# Antibody substitutions against a HEAT repeat domain-containing protein

The target was a HEAT repeat domain-containing protein from a Dehalococcoidia bacterium, possibly a single domain of it.

Target sequence: MKDIAELTKQLGEKDSGMRRSAAELLGSTADETVIDALIPVLKDENRFVRQEAVLALKKIGGSRAAEHLTQALNTEKNEFVRDFIKMALERLQSKESASS

Starting antibody Fv, with each chain numbered sequentially: VH: QVQLEQSGAEVKKPGSSVKVSCKASGPTFTKYSISWVRQAPGQGLEWMGRINSKSGTTNYAQKFQGRVTFTADKSTATSYMELRSLKSEDTAVYYCARSRPYGFLREMAVWGLGTTVTVSS VL: DIVMTQSPLSLPVIPGEPASISCRSSQSLLNSNGVNRLDWYLQKPGQSPQLLIYLASIRASGVPDRFSGSGSGTDFTLTISRVEAEDVGVYYCLQNLQRSPWTFGGGTKLEIK

Co-folded model of the target and the binder:
């Protein structure tokens, strides 16, 4: 299994499938330290890579993930990805409610 | 696309009650919250409270606590607002508005056309 | 209750010119997730309110790019970069920080000179 440093490097690959796979695997770490690597992926040219970054941030959770997902609604123009972001934010609110 | 259809205008005497309905139409069976917002003639908007359409959980603004009841009937996709002990100051247009349930996203994205309630002796 | 104060109360503009509407809250609207729970609504003459902006800066679907929201904490601004005749109406901010109550500002009437 590639470590976080290798996966972060893979986010810069030319092949969108490689970038998507890296985003998925980084999200599966459930480690808040990877949030910084995923933030630029929310602006990836490929919408499926952007969707995977949203899923990854949803899996990680926390207030930093919520903040950056909210900001992504300012730049994201694809309505399907926007709906995906909205659903992710709803999941994070449900998690926040449970912990408080 | 969801639309909210409200019941027709009502004329009521002081001391009586009114029950306004709000029916969601179109392709929807999703969870959501309904807020009730009123607007007296020439005045601004006033939030009365909300109900979660699935759980029935309600939040009322303190001004209306004890006088208002929100209910929801899942089988007809209809929400209701009942306001009791009506006064002339309750003369207003009453709107229902849909938002996402509980969550992070609270915006009232879909509004009904409003129901005029007139309270006069 | 959180008090919302809008200014100006009335805003006459010439079509094509920019407009700014201010909304101030009696306490911070920044929640534990780092977002501001402030919406903007427009009520055109004879119509129901319609959502323009939520979470201080996010445009609702179908809202033209000339509308933008900014600000944080207690001070918020709605900006219309180039006013069009169809933009006339009363603009309301709304805070929804807590579960209850949500409170509207008093409104700003935008008019064409």
């Amino acid at each position: 299994m590639k470590d976080i440093a290798e996966l972060t490097k893979q986010l810069g690959e030319k092949d969108s499938g490689m970038r998507r796979s890296a985003a998925e695997l980084l999200g599966s770490t459930a480690d808040e330290t990877v949030i910084d690597a995923l933030i630029p992926v929310l602006k990836d040219e490929n919408r499926f890579v952007r969707q995977e970054a949203v899923l990854a941030l949803k899996k990680i959770g926390g207030s930093r993930a919520a903040e950056h997902l909210t900001q992504a609604l300012n730049t994201e123009k694809n309505e399907f990805v926007r709906d995906f972001i909205k659903m992710a934010l709803e999941r994070l609110q449900s998690k926040e409610s449970a912990s408080s | 696309q969801v639309q909210l259809e409200q019941s027709g205008a009502e004329v009521k005497k002081p001391g009586s009650s009114v029950k306004v309905s709000c029916k969601a139409s179109g392709p929807t069976f999703t969870k959501y919250s309904i807020s009730w917002v009123r607007q007296a003639p020439g005045q601004g908007l006033e939030w009365m409270g909300r109900i979660n359409s699935k759980s029935g959980t309600t939040n009322y603004a303190q001004k209306f606590q004890g006088r208002v009841t929100f209910t929801a009937d899942k089988s007809t996709a209809t929400s209701y607002m009942e306001l009791r002990s009506l006064k002339s100051e309750d003369t207003a247009v009453y709107y229902c508005a849909r938002s996402r349930p509980y969550g992070f996203l609270r915006e009232m994205a879909v509004w009904g056309l409003g129901t005029t309630v007139t309270v006069s002796s | 209750d959180i008090v919302m104060t809008q200014s100006p109360l009335s805003l006459p503009v010439i079509p094509g010119e920019p407009a700014s509407i201010s909304c101030r809250s009696s306490q911070s609207l920044l929640n534990s997730n780092g977002v501001n729970r402030l919406d903007w609504y427009l009520q055109k003459p004879g119509q129901s309110p319609q959502l323009l902006i939520y979470l201080a800066s996010i445009r609702a679907s179908g809202v033209p790019d000339r509308f933008s929201g900014s600000g944080s904490g207690t001070d918020f601004t709605l900006t219309i970069s180039r006013v069009e005749a169809e933009d006339v109406g009363v603009y309301y901010c709304l805070q929804n920080l807590q579960r209850s109550p949500w409170t509207f500002g008093g409104g700003t009437k935008l008019e064409i000179k």

All structures and binding changes described here were predicted by computation, and none was measured in an experiment.

## The heavy-chain CDR-H3 loop

As a result of heavy-chain Gly103Phe, predicted affinity decreased relative to the starting design, which remained the incumbent. Gly103 had only grazed target Glu90 and Gln93, and with phenylalanine there the antibody could not be placed reliably. The loop may have lacked room for a ring.

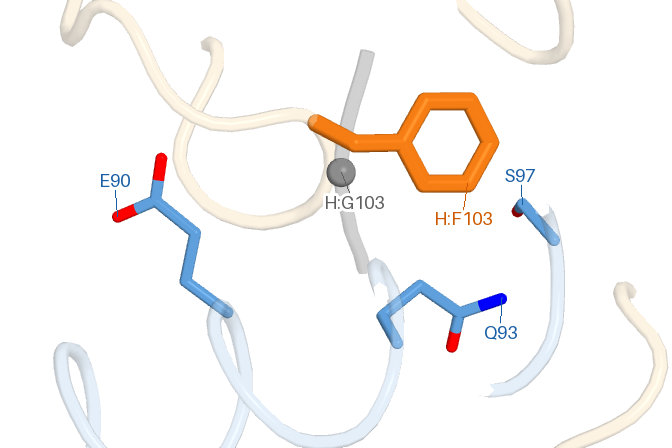
Heavy-chain Gly103Phe beside target Glu90, Gln93 and Ser97, with the old side chain in gray, the new one in orange and target residues in blue. Dashes in these pictures mark polar contacts in a single prediction; the discussion ignores those that don't recur across predictions.

For the heavy-chain Gly103Val candidate, modelled binding also deteriorated, again without a dependable binding geometry. Since the smaller valine was unfavorable too, the position may have needed glycine's minimal size or the backbone angles it allows.

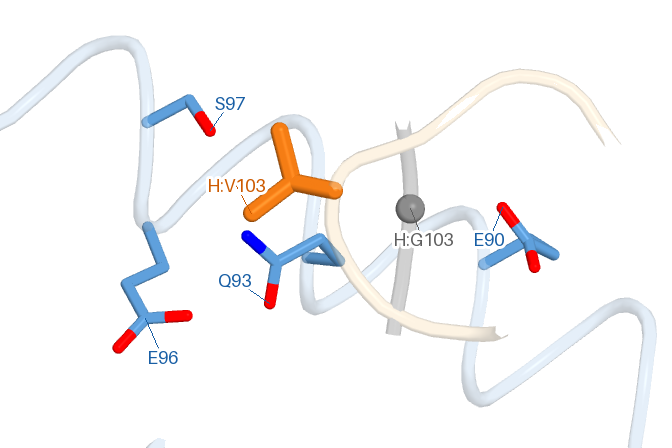
Heavy-chain Gly103Val superposed on the incumbent's pose, with target Glu90, Gln93, Glu96 and Ser97.

Heavy-chain Leu105His behaved in the prediction as a compromised binder. Leucine had rested against target Lys86 while its backbone hydrogen-bonded to target Glu90. The candidate's placement was uncertain, but a polar imidazole plausibly made a poorer partner for the hydrocarbon stem of that lysine.

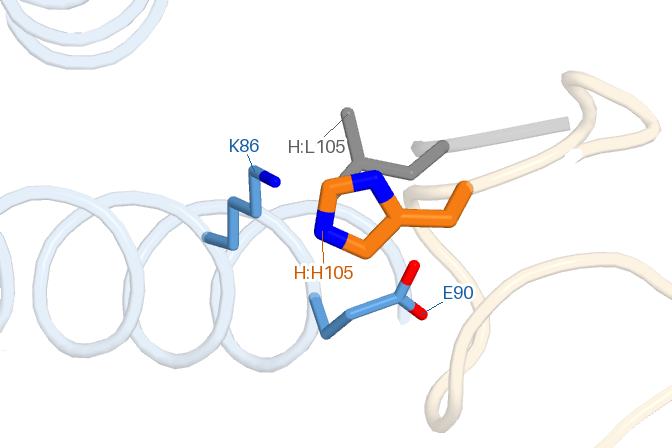
Heavy-chain Leu105His overlaid on the incumbent's pose, with target Lys86 and Glu90.

## Light-chain CDR-L2 and the edges of CDR-H3

Light-chain Ile58Gln gave a worse predicted binder. In CDR-L2, the isoleucine had lain against Thr70 and Leu73 on a target helix. No trustworthy complex emerged with glutamine, whose amide probably suited that largely nonpolar patch less well.

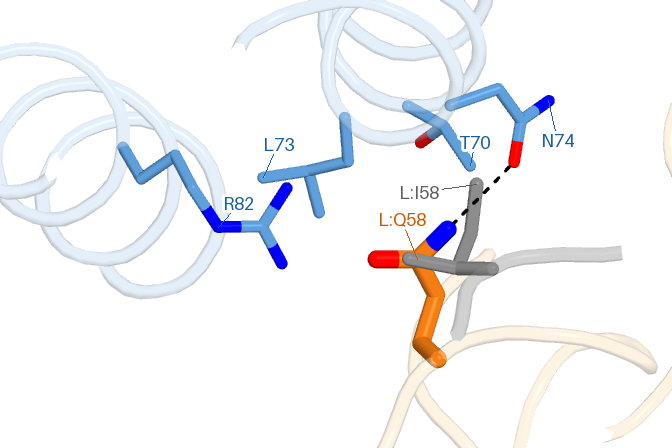
Light-chain Ile58Gln with target Thr70, Leu73, Asn74 and Arg82.

For light-chain Ser57Lys, the prediction was, in short, worse binding. Serine had made a hydrogen bond to target Asn74. A long, charged lysine may have fitted poorly at such a close polar contact, although the candidate's geometry was too uncertain to show this.

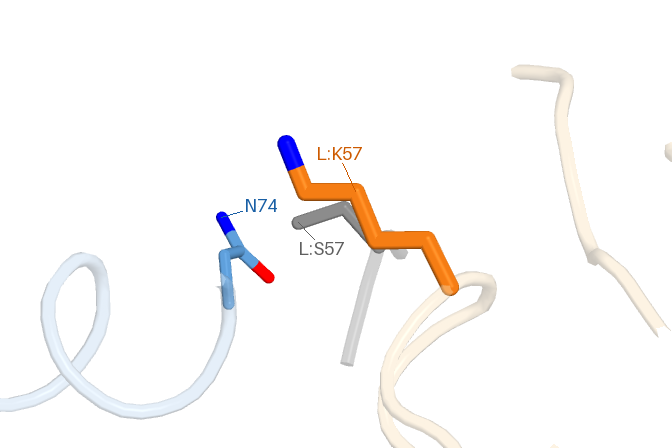
Light-chain Ser57Lys with target Asn74.

With heavy-chain Tyr102Trp, computed binding went down. This CDR-H3 tyrosine had made only glancing contact with target Gln93, and the candidate had no well-defined position on the target, so the contacts did not explain the loss.

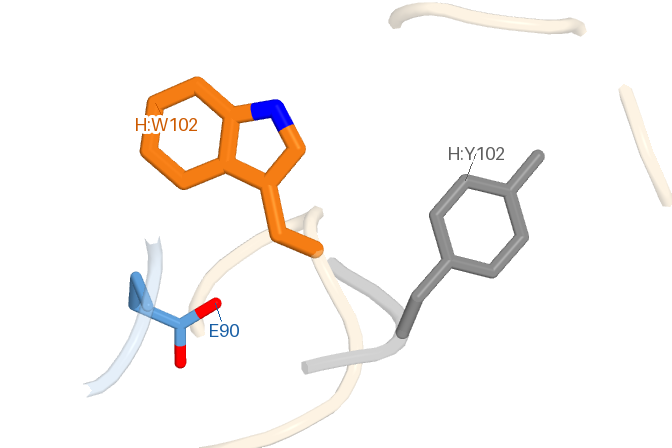
Heavy-chain Tyr102Trp with target Glu90.

As a result of light-chain Ala60Glu, expected affinity fell. The CDR-L2 alanine had no persistent target contact, and the substituted antibody could not be positioned with confidence. Added bulk or charge might have been responsible, but the contacts gave no answer.

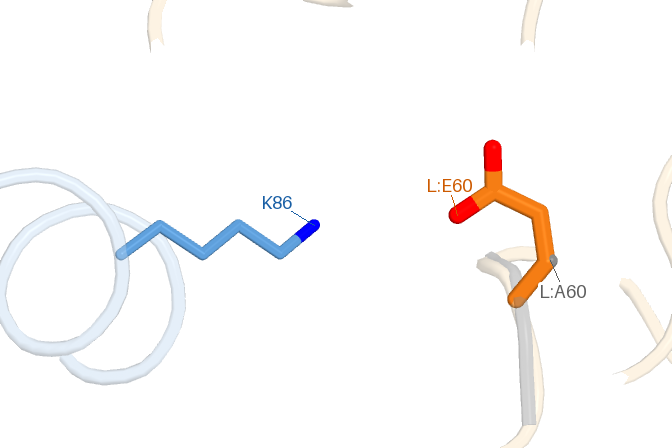
Light-chain Ala60Glu superposed on the incumbent's pose, with target Lys86.

For the light-chain Ser57His candidate, binding was predicted to deteriorate. The serine that hydrogen-bonded to target Asn74 was again gone, and no reliable arrangement emerged. Histidine can form hydrogen bonds too, so this result and the lysine one together suggested that small size mattered here.

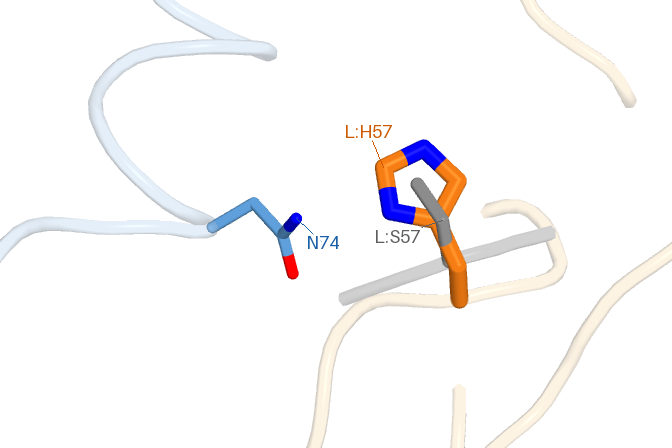
Light-chain Ser57His with target Asn74.

Heavy-chain Arg106Met behaved as a weaker binder when modelled. The CDR-H3 arginine had merely brushed target Gln93, and the methionine complex was too uncertain to interpret, leaving the cause open. The starting design was still the incumbent.

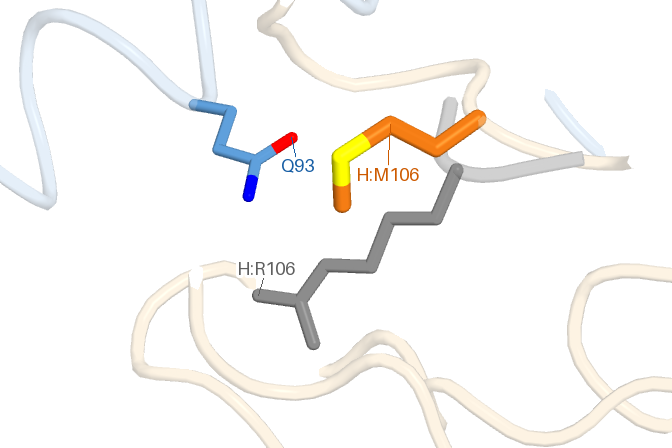
Heavy-chain Arg106Met with target Gln93.

## The light-chain CDR-L1 and CDR-L2 loops

Light-chain Asn33Leu gave a better predicted binder and became the incumbent. In CDR-L1, asparagine had touched target Ala66. Leucine kept that contact and also reached target Gln93 and Glu96, perhaps because its nonpolar branch could lie along their methylene groups.

The antibody also shifted on the target. Heavy-chain Tyr102 met target Met87, and heavy-chain Phe104 gained packing and a backbone hydrogen bond with target Glu90. Meanwhile, heavy-chain Arg100 stopped packing against that glutamate, and light-chain Val35 eased away from target Thr70. The benefit may therefore have come partly from reseating the interface.

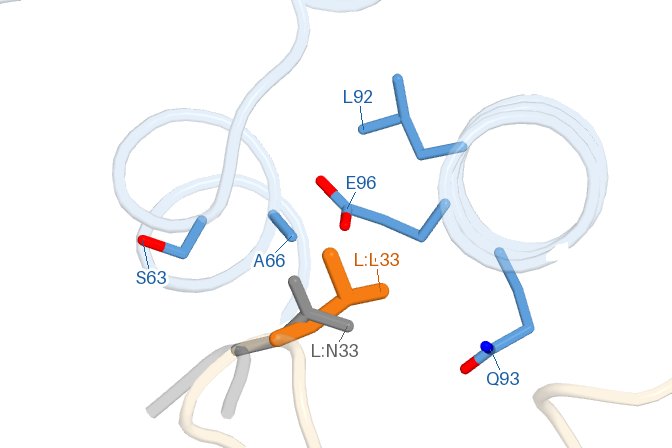
Light-chain Asn33Leu with target Ser63, Ala66, Leu92, Gln93 and Glu96.

For light-chain Ser61Arg, added to that incumbent, the short answer was better predicted binding. The CDR-L2 serine had scarcely reached target Glu79, whereas arginine formed a salt bridge with it. Greater length and a positive charge apparently turned a near miss into a useful pairing, and the substitution was carried forward.

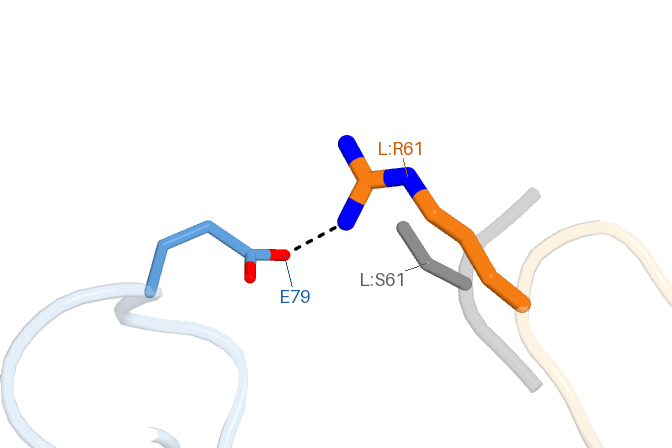
Light-chain Ser61Arg with target Glu79.

## CDR-H3 and CDR-L1 against the target helices

With heavy-chain Leu105Phe, computed binding went up, and the candidate became the incumbent. Leucine had packed against target Lys86, while phenylalanine spread across target Leu73, Lys86, Leu89 and Glu90, although this position's backbone hydrogen bond to Glu90 was no longer seen. The broad nonpolar ring probably covered the leucines and the stems of the charged residues better. The earlier histidine result, obtained on the starting design, suggested that a ring alone was not enough.

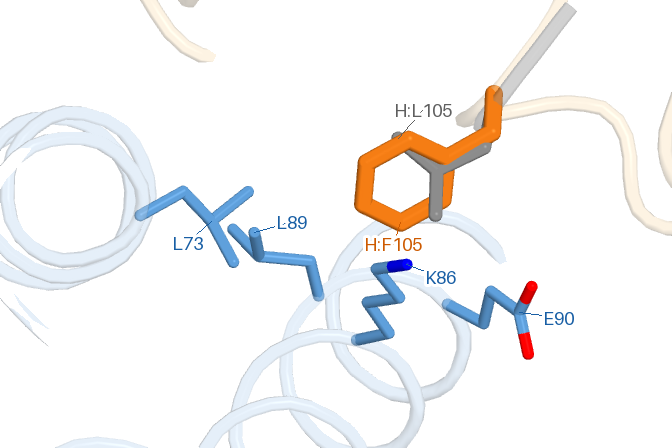
Heavy-chain Leu105Phe with target Leu73, Lys86, Leu89 and Glu90.

As a result of light-chain Val35Tyr, predicted affinity increased, and this substitution was also kept. The CDR-L1 valine had been left in marginal contact with target Thr70. Tyrosine packed against target Thr70 and Gln93 and hydrogen-bonded to both, its ring and hydroxyl seemingly well matched to these polar helical residues.

Elsewhere, heavy-chain Arg100 gained a salt bridge to target Asp83 and recovered its packing against target Glu90, while heavy-chain Glu107 formed a salt bridge to target Lys86. Heavy-chain Phe104 lost its packing against target Glu90, and light-chain Leu33 left target Ala66 and Leu92. Some of the gain may thus have arisen through CDR-H3.

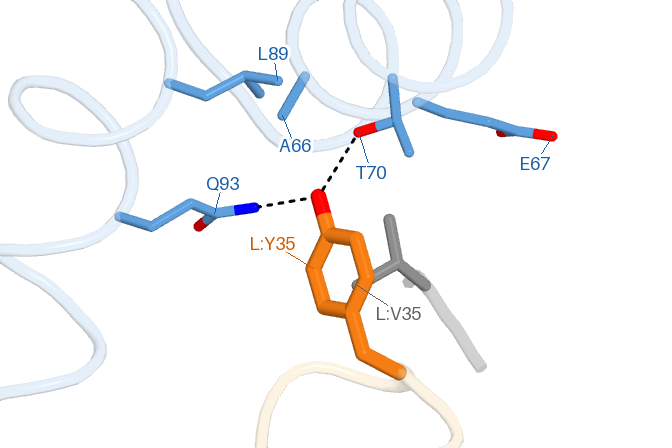
Light-chain Val35Tyr with target Ala66, Glu67, Thr70, Leu89 and Gln93.

For the heavy-chain Phe105Trp candidate, modelled binding deteriorated sharply, so phenylalanine stayed. Tryptophan still contacted target Leu73, Lys86, Leu89 and Glu90 and added a hydrogen bond to the Lys86 backbone, while light-chain Tyr54 came against the same lysine. However, packing was lost between heavy-chain Arg100 and target Glu90, and between heavy-chain Phe104 and target Leu89. The larger indole may have displaced its neighbors at a cost well beyond the value of its new contacts.

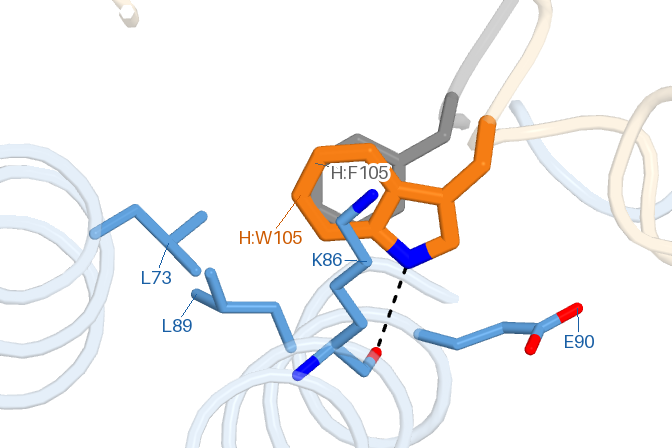
Heavy-chain Phe105Trp with target Leu73, Lys86, Leu89 and Glu90.

Light-chain Tyr35Gly behaved as a poorer binder in the prediction, and the incumbent stood. Glycine made no lasting target contact, giving up tyrosine's packing and hydrogen bonds with target Thr70 and Gln93.

The antibody moved as well. Heavy-chain Arg100 lost its salt bridge to target Asp83 and approached the similarly charged target Lys86, and both it and heavy-chain Tyr102 lost packing against target Glu90. Renewed contacts of heavy-chain Phe104 with target Glu90, and of light-chain Leu33 with target Ala66, evidently did not compensate. This supported the idea that the light-chain tyrosine helped hold CDR-H3 in register.

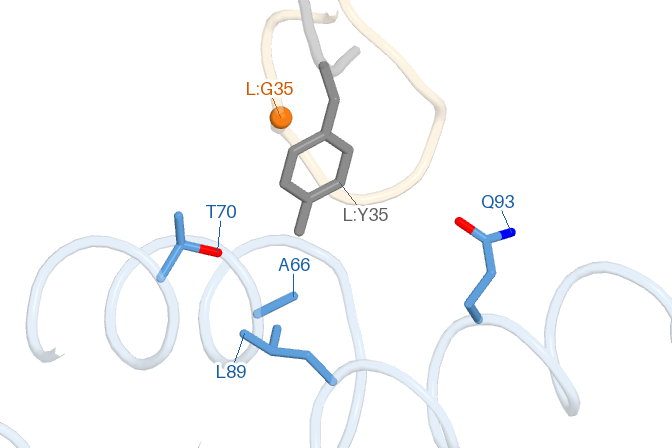
Light-chain Tyr35Gly with target Ala66, Thr70, Leu89 and Gln93.

## The whole interface

The best design combined heavy-chain Leu105Phe with light-chain Asn33Leu, Val35Tyr and Ser61Arg. It was predicted to bind far better than the starting antibody, with a confidently modelled interface.

Final sequence: VH: QVQLEQSGAEVKKPGSSVKVSCKASGPTFTKYSISWVRQAPGQGLEWMGRINSKSGTTNYAQKFQGRVTFTADKSTATSYMELRSLKSEDTAVYYCARSRPYGFFREMAVWGLGTTVTVSS VL: DIVMTQSPLSLPVIPGEPASISCRSSQSLLNSLGYNRLDWYLQKPGQSPQLLIYLASIRARGVPDRFSGSGSGTDFTLTISRVEAEDVGVYYCLQNLQRSPWTFGGGTKLEIK

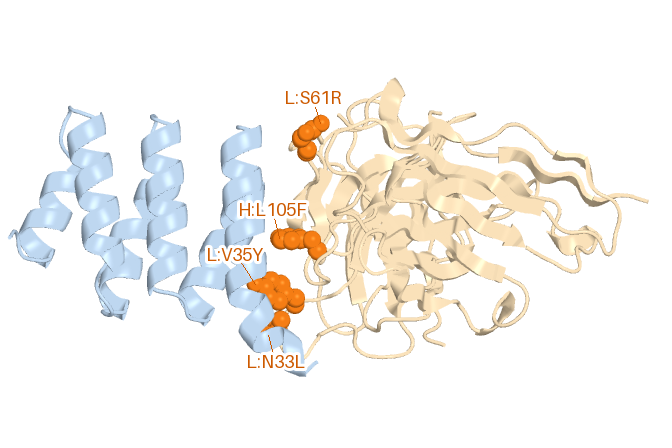
The final complex, with the target in pale blue, the antibody in pale orange and the side chains that differ from the start as orange spheres.

The predictions favored nonpolar cover for target Leu73 and Leu89, supplied by heavy-chain Phe104 and Phe105 and light-chain Ile58. Beside this patch, they preferred leucine at light-chain 33 and, at light-chain 35, a tyrosine able both to pack and to hydrogen-bond with target Thr70 and Gln93. Light-chain Ser57 and Arg59 added backbone hydrogen bonds to target Asn74.

Around that core, the favored design matched charges. Heavy-chain Arg100 paired with target Asp83 and Glu90, heavy-chain Glu107 with target Lys86, light-chain Arg61 with target Glu79, and light-chain framework Asp65 with target Lys77.

The predictions argued against enlarging heavy-chain Gly103 or light-chain Ser57, putting polar side chains at heavy-chain 105 or light-chain 58, removing the side chain at light-chain 35, and especially placing tryptophan at heavy-chain 105. They also favored keeping heavy-chain Tyr102 and Arg106 and light-chain Ala60 over the replacements tried, even though these residues began with little or no target contact.